# Editing a minibinder against a bacterial nucleotidyltransferase domain-containing protein

The target was a bacterial nucleotidyltransferase domain-containing protein.

Target sequence: MRPYIEAYRRRIRGARVSRRQRAELARELALGCAQKLADEFGATRVYLCGSLAEGRFRLTSDIDLAVEGLAPEKFFKASAAIARFARDFDVDLIPFETYKYQAEILEKGQILYECNREQSVAPAQCCPKKRAGEVE

Starting binder: MSPADKYLFRIFIYMMIEVLENRISLKEFEKTFKKLMKNSKGEEFEKELKKIFLLFLKLYEKKNQ

Modelled complex:
């Protein structure tokens, strides 16, 4: 729960806020959406796409996300969850695996979440430090 | 059928299930379907999905009269 985000939402009203303020909110919400896709739905990578990623966000712009590693069975529920989370905007979710222009996302997009292969090996599987009974 | 086409088809089937179970409105389904099809590969695959979608809408409306 983010009380300061709720207070910010109450203060801003559509077309009356600056493009910069709305883009800032969009970026905050996009990061939250990416975390939700990862934590609740098992996504392995999430990209920010479109005008927000390219620095040309307008007051009427959508939040465009591409998701990798999301099970197709979960796609609709995941889409609904992030739409509700970021309801200040229209959120477009694209399954990266089916998108015809993947290269454009890789070139012009931004990674918001990525499952780190090195991380999956290190923190859970790393050996602890020597026990107290062993001399260093 | 390509792996991408199979992925899209599975999304479509599970979306239909959500509508039938009344967890998502038909309007929300239609909006999401149109967005997915805008970015889909292959004109022929998209054409077949649209035919299935239109049939689903007719059966759903008849069921819910």
């Amino acid at each position: 729960m983010r009380p300061y985000i709720e207070a910010y939402r109450r203060r801003i009203r559509g077309a009356r806020v600056s493009r910069r303020q709305r883009a800032e909110l969009a970026r905050e919400l996009a990061l939250g959406c990416a975390q939700k896709l990862a934590d609740e739905f098992g996504a392995t990578r999430v990209y920010l796409c479109g005008s927000l990623a390219e620095g040309r966000f307008r007051l009427t712009s959508d939040i465009d996300l591409a998701v990798e590693g999301l099970a197709p069975e979960k796609f609709f529920k995941a889409s609904a969850a992030i739409a509700r989370f970021a309801r200040d905007f229209d959120v477009d979710l694209i399954p990266f695996e089916t998108y015809k222009y993947q290269a454009e996302i890789l070139e012009k997009g931004q990674i918001l979440y990525e499952c780190n292969r090195e991380q999956s090996v290190a923190p859970a599987q790393c050996c602890p430090k020597k026990r107290a009974g062993e001399v260093e | 059928m390509s792996p991408a086409d199979k992925y899209l088809f599975r999304i479509f089937i599970y979306m239909m299930i959500e509508v039938l179970e009344n967890r998502i409105s038909l309007k929300e389904f239609e909006k999401t379907f149109k967005k997915l099809m805008k970015n889909s590969k292959g004109e022929e695959f998209e054409k077949e999905l649209k035919k299935i979608f239109l049939l689903f809408l007719k059966l759903y409306e008849k069921k819910n009269q």

All structures and changes in binding described here were predicted by computation, and none was measured.

## Mutant 1: K31I, K35E, S40L, K41P

With K31I, K35E, S40L and K41P, the predicted interaction was much weaker than for the starting design, which remained the reference, or best design so far. Binder K35, on helix 2, had formed a salt bridge with target D92, and loop residue K41 had lain against target T98, Y99 and K100. The mutant could not be placed reliably. Charge repulsion at 35 and a proline-constrained loop were both plausible causes.

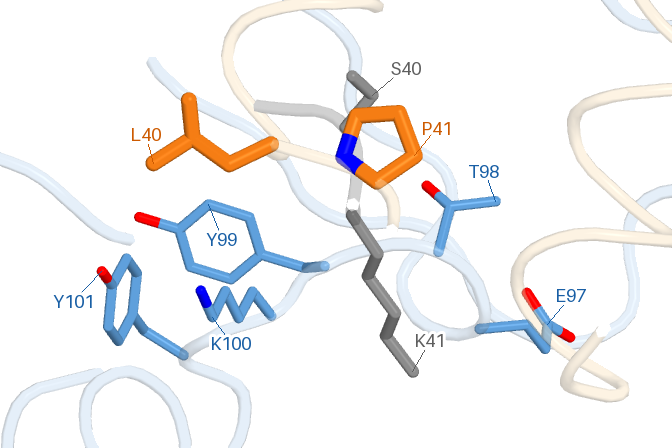
K41P and S40L beside target E97 to Y101, with old side chains gray, new ones orange and target residues blue. Dashes in these pictures mark polar contacts in a single prediction; the text follows the consensus of the predictions, so the two can differ.

## Mutant 2: E28R, K35R

Swapping in E28R and K35R left predicted binding about level with the reference. Binder R35 kept the salt bridge to target D92, as another long cation might, while R28 rested on target F76, which the glutamate had only grazed. Neither edit was kept.

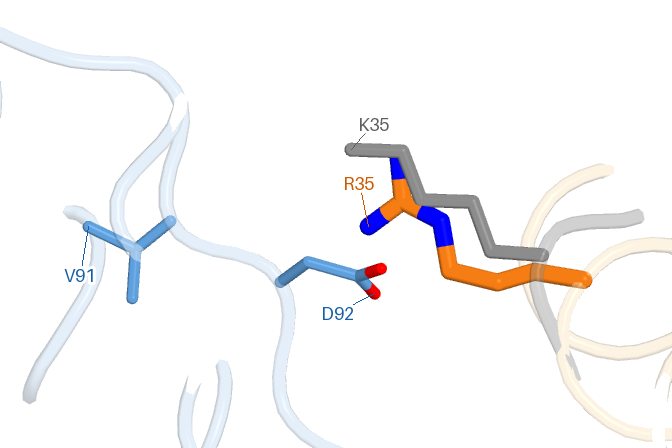
K35R with target V91 and D92.

## Mutant 3: L8N, K35G

The L8N, K35G mutant was predicted to bind less strongly than the reference. Its position on the target was uncertain, but the edits removed a leucine that touched target T98 and the lysine paired with target D92. Glycine may also have loosened helix 2.

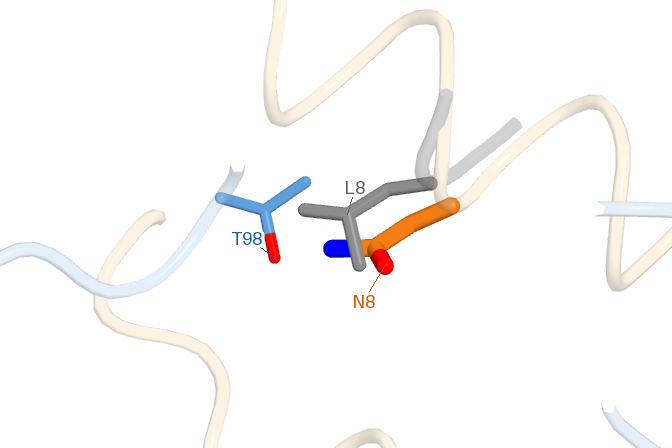
L8N next to target T98.

## Mutant 4: K35E, K41Y

The expectation from modelling was that K35E with K41Y weakened binding. No dependable pose emerged. An acid again replaced the partner of target D92, which suggested repulsion, although a tyrosine might also have fitted poorly where binder K41 had met target T98 to K100.

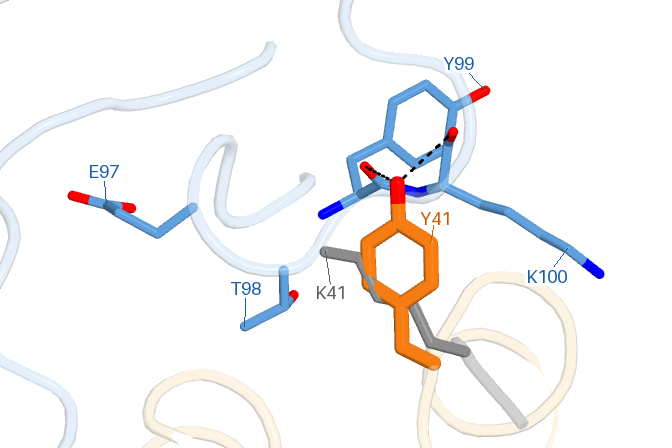
K41Y alongside target E97 to K100.

## Mutant 5: Y7K, L8G, E18K, R23F

In the Y7K, L8G, E18K, R23F mutant, the computed interaction was greatly weakened. Binder Y7 had hydrogen-bonded to the backbone of target L70 and covered target P72, P95 and T98, whereas binder E18 and R23 had no lasting contacts. Stripping nonpolar surface from helix 1 at 7 and 8 was a likely cause, though there was no trustworthy pose to check.

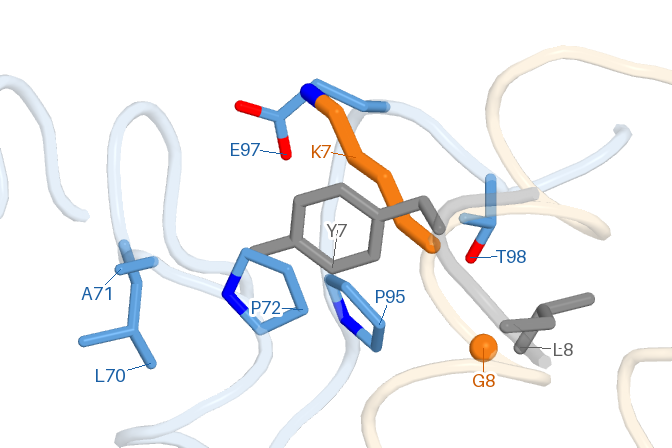
Y7K and L8G, overlaid on the reference pose, near target L70, P72, P95 and T98.

## Mutant 6: Y7W, K38F

Introducing Y7W and K38F gave a weaker predicted binder, with no settled pose. Tryptophan is bulkier than tyrosine and lacks its hydroxyl, so it may have suited the space by target L70 and P72 poorly. Binder K38 had only brushed target K100, but its replacement could not be excluded as the cause.

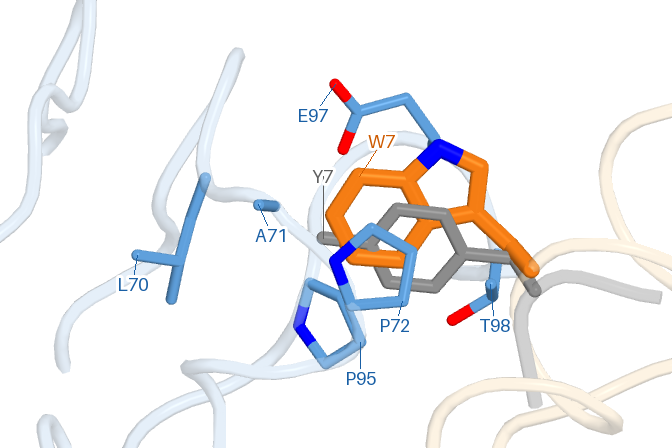
Y7W among target L70, P72, P95 and T98.

## Mutant 7: R10Y, K41S

When R10Y and K41S were assessed, modelled binding roughly matched the reference, and neither was retained. Binder Y10 still leaned on target P72 but lacked the arginine's salt bridge to target E73, and S41 only skimmed target T98 and K100. Neither long basic side chain seemed essential here.

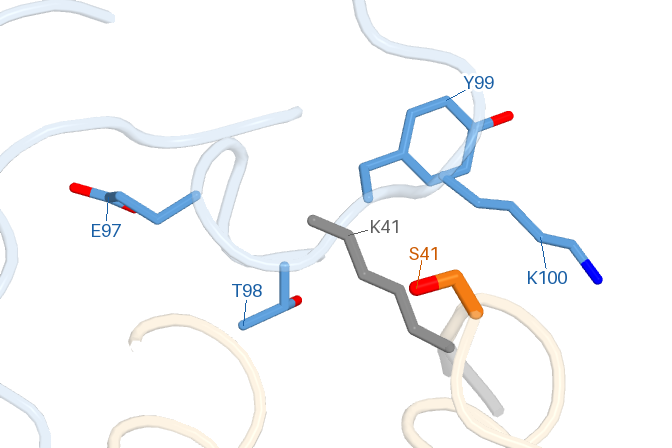
K41S facing target E97 to K100.

## Mutant 8: A4V, K41R

The prediction for A4V with K41R was essentially unchanged binding, so the reference stayed. Valine touched target T98 as alanine had. Binder R41 hydrogen-bonded to the backbone of target E97 and, through its own backbone, to that of T98, but these added bonds brought no evident benefit.

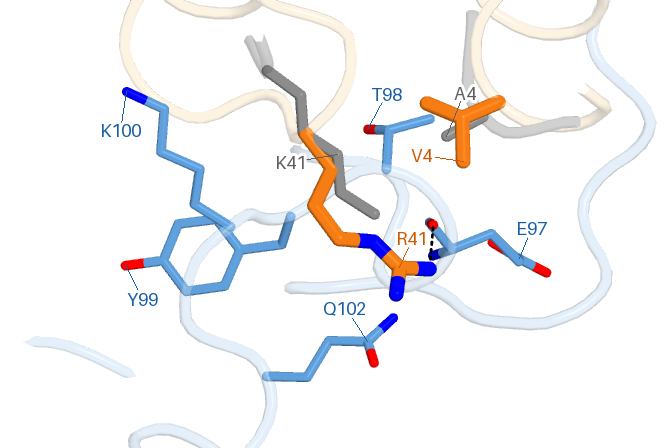
K41R and A4V with target E97 to K100 and Q102.

## Mutant 9: Y7M, N39Q

In the Y7M, N39Q mutant, the predicted interaction was strengthened, and this became the reference. Binder M7 gave up the bond to target L70 and lay against target P72, E97 and T98, while binder A4 lost its packing on T98. Binder Q39 kept contact with target Y99 and added a main-chain hydrogen bond to target K100. Either methionine's flexible fit or the new bond might have helped.

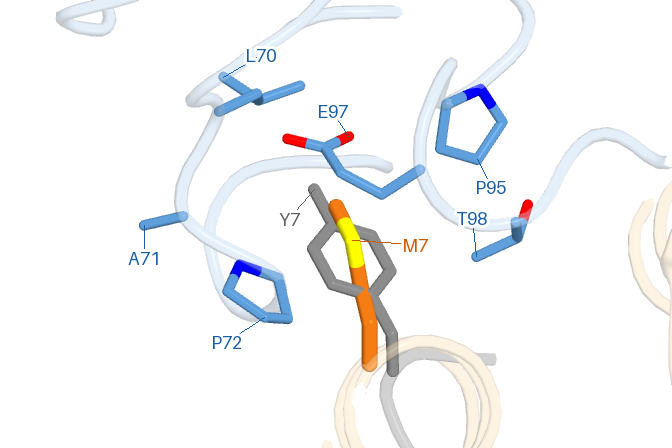
Y7M amid target L70, P72, P95, E97 and T98.

## Mutant 10: K41D, F45V

Putting in K41D and F45V produced a stronger predicted binder, and both edits were carried forward. Binder D41 lost the lysine's contacts with target T98 and Y99 but stayed against target K100, where an acid may have been more welcome, although no salt bridge appeared. Binder position 45, on helix 3, had no steady contact before or after, so any contribution was presumably indirect.

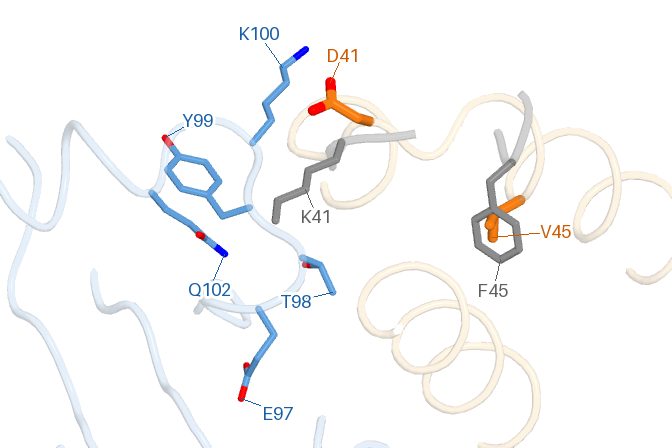
K41D and F45V, shown with target E97 to K100 and Q102.

## Mutant 11: M7I, I24S, T32N, K38Q

The mutant carrying M7I, I24S, T32N and K38Q was computed to bind far less strongly than the reference, and its placement was unreliable. Branched isoleucine may not have followed methionine's path across target P72, and serine removed a hydrophobic partner of target F76. Binder T32 had grazed target F75 and K38 had made a backbone hydrogen bond with target K100, so no edit could be singled out.

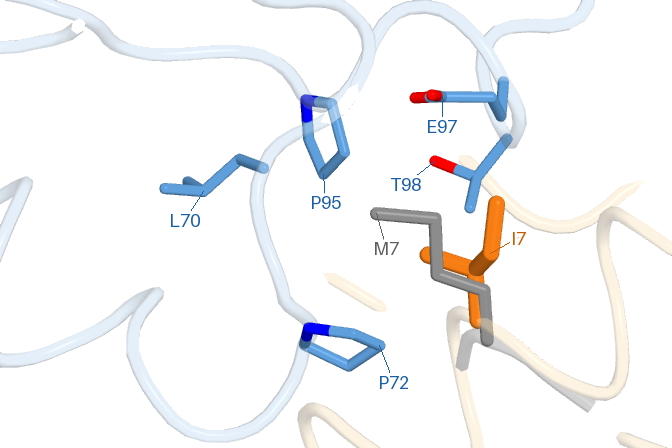
M7I, superposed on the reference pose, near target P72, E97 and T98.

## Mutant 12: S40Q, D41E

Together, S40Q and D41E were expected to weaken binding sharply. Binder Q40 gained a hydrogen bond to the backbone of target T98, E41 bonded to target Y101, and Q39 reached target I94. However, binder K35 lost its bond to the backbone of target L93, and binder K38 and Q39 lost theirs to target K100. The exchange was apparently a poor one in this setting.

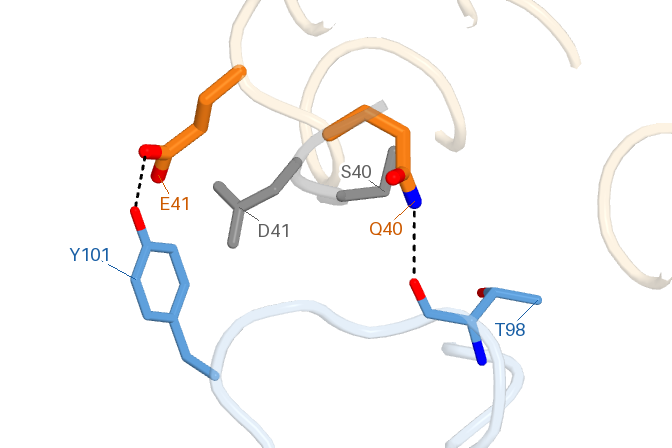
D41E and S40Q with target T98 and Y101, the old binder laid onto the new pose.

## Mutant 13: A4L, R10K

With A4L and R10K, the modelled interaction was much weaker than the reference's. Binder L4 met target E97 and S40 met target T98, while K10 stayed on target P72 without bridging to E73. Mutant 7 had tolerated losing that bridge, so the contacts did not readily explain so large a drop.

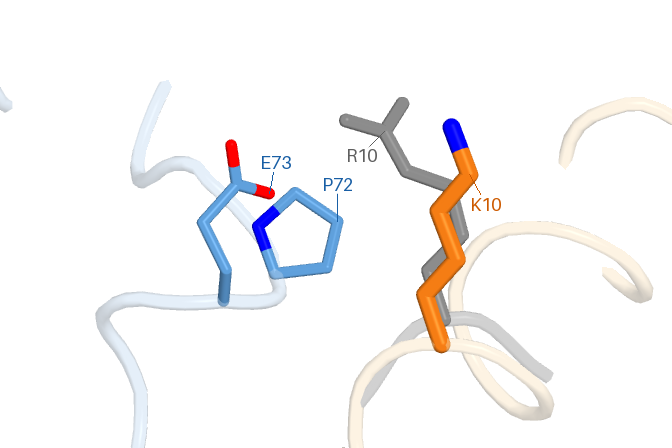
R10K opposite target P72 and E73.

## Mutant 14: I24A, K38R, S40Q, D41E

Swapping in I24A, K38R, S40Q and D41E yielded a far stronger predicted binder, which became the reference. Binder A24 still touched target F76, E18 now settled against target F76 and K77, and Q40 bonded to the backbone of target T98. Binder R38 and E41 made no steady contact, Q39 lost its bond to target K100, and K35 moved its salt bridge from target D92 to D90.

Only I24A and K38R separated this design from mutant 12, so one or both made that difference. Perhaps the smaller alanine let the binder reseat around target F76.

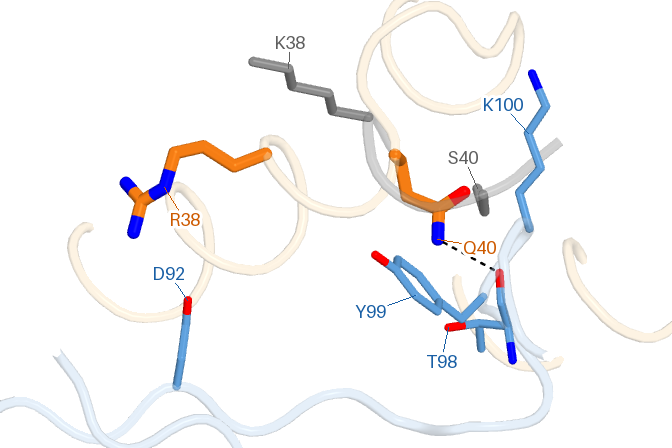
S40Q and K38R with target D92 and T98 to K100.

## Mutant 15: E18S, E28A

Assessed against this reference, the E18S, E28A mutant had far weaker predicted binding. Both shorter side chains still touched target F76, but S18 no longer reached target K77. Binder K35 and R38 gained salt bridges to target D92, which evidently did not compensate. The glutamates' length or charge probably suited the exposed ring and its basic neighbor.

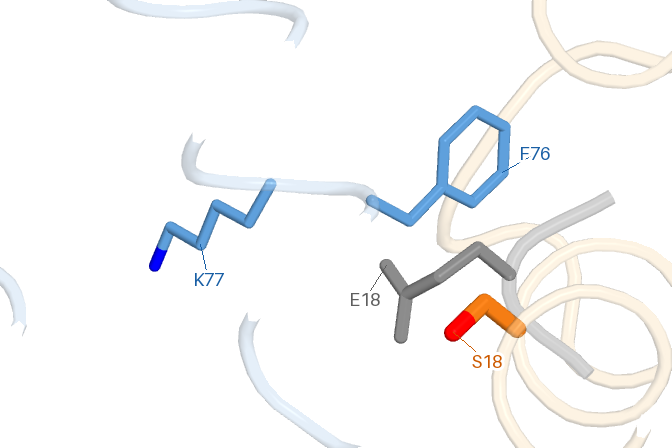
E18S beside target F76 and K77.

## Mutant 16: R23E, K63E

The forecast for R23E with K63E was little change in binding, and neither was adopted. Binder R23 had sat near the like-charged target K77, and now both E23 and E18 formed salt bridges with it. Binder position 63 stayed out of contact. The improved pairing may have counted for little because water competes for exposed charges.

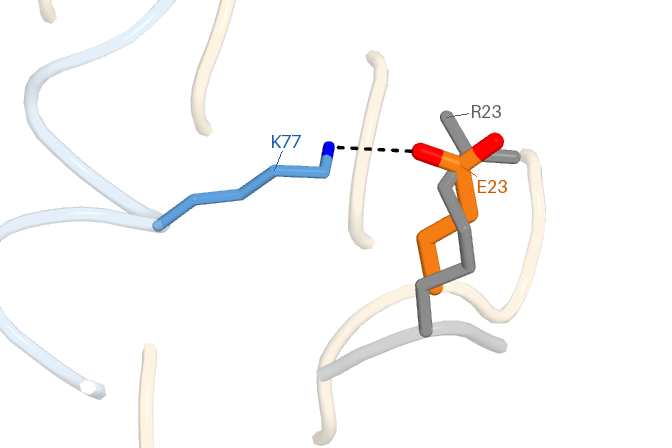
R23E near target K77.

## Mutant 17: R10Q, K35R, R38K, Q39R

In the R10Q, K35R, R38K, Q39R mutant, the predicted interaction was weakened. Binder positions 10 and 35 lost their salt bridges to target E73 and D90, respectively, and R39 traded a bond to the backbone of target L93 for a bridge to D92. Binder E18 also let go of target K77, and Q40 of target T98, so the cost may have been spread across the interface.

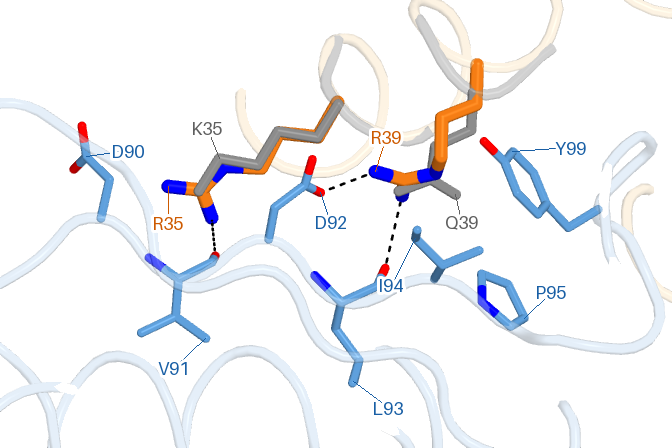
Q39R and K35R along target D90 to P95 and Y99.

## Mutant 18: L8F, I11N, A24E, T32S

Substituting L8F, I11N, A24E and T32S left a much weaker predicted binder that could not be positioned with confidence. Binder I11 had nestled among target P72, F75 and P95, A24 and T32 had touched target F76, and L8 had hardly reached target T98. Placing an amide and an acid against that nonpolar surface was a plausible explanation.

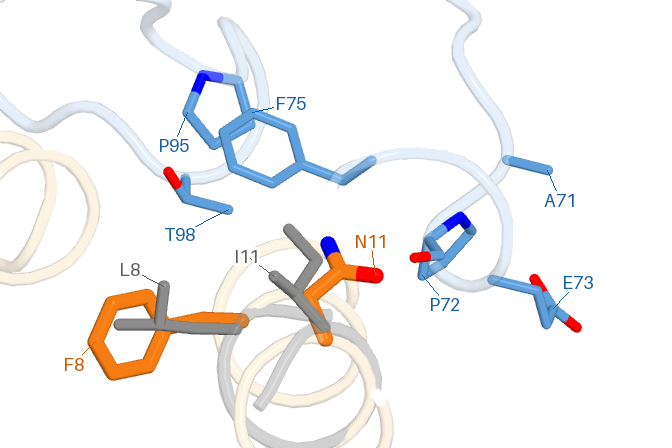
I11N and L8F, overlaid on the reference pose, with target P72, F75, P95 and T98.

## What the predictions favored

The best design was mutant 14, which carried Y7M, I24A, K38R, N39Q, S40Q, K41E and F45V relative to the start. It was predicted to bind far more strongly, with a confidently modelled interface.

Final binder: MSPADKMLFRIFIYMMIEVLENRASLKEFEKTFKKLMRQQEGEEVEKELKKIFLLFLKLYEKKNQ

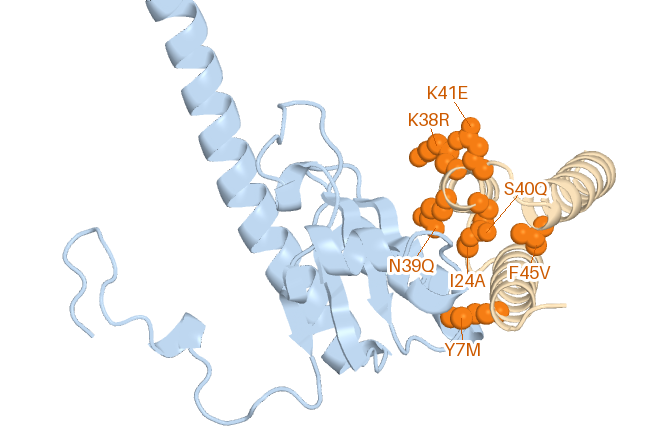
The final complex, with the target pale blue, the binder pale orange and side chains that differ from the start as orange spheres.

The predictions favored nonpolar cover for target P72, F75, F76 and P95, supplied by binder M7, I11, M15, L36 and a small A24. Binder E18, E28 and T32 completed the surround of target F76. At the polar rim, the preferred design set binder R10 against target E73, K31 and K35 against target D90, and E43 against target K100, with glutamines at 39 and 40 bonding to the backbone of target L93 and T98. Binder position 41 accepted varied side chains.

The predictions argued against an acid or glycine at binder position 35, polar residues at 11 or 24, shortening both 18 and 28, and lysine, tryptophan or isoleucine at 7. Each warning came from combined edits, so none was established alone. Extra salt bridges did not reliably improve predicted binding, and the same edits at 40 and 41 fared very differently depending on what accompanied them.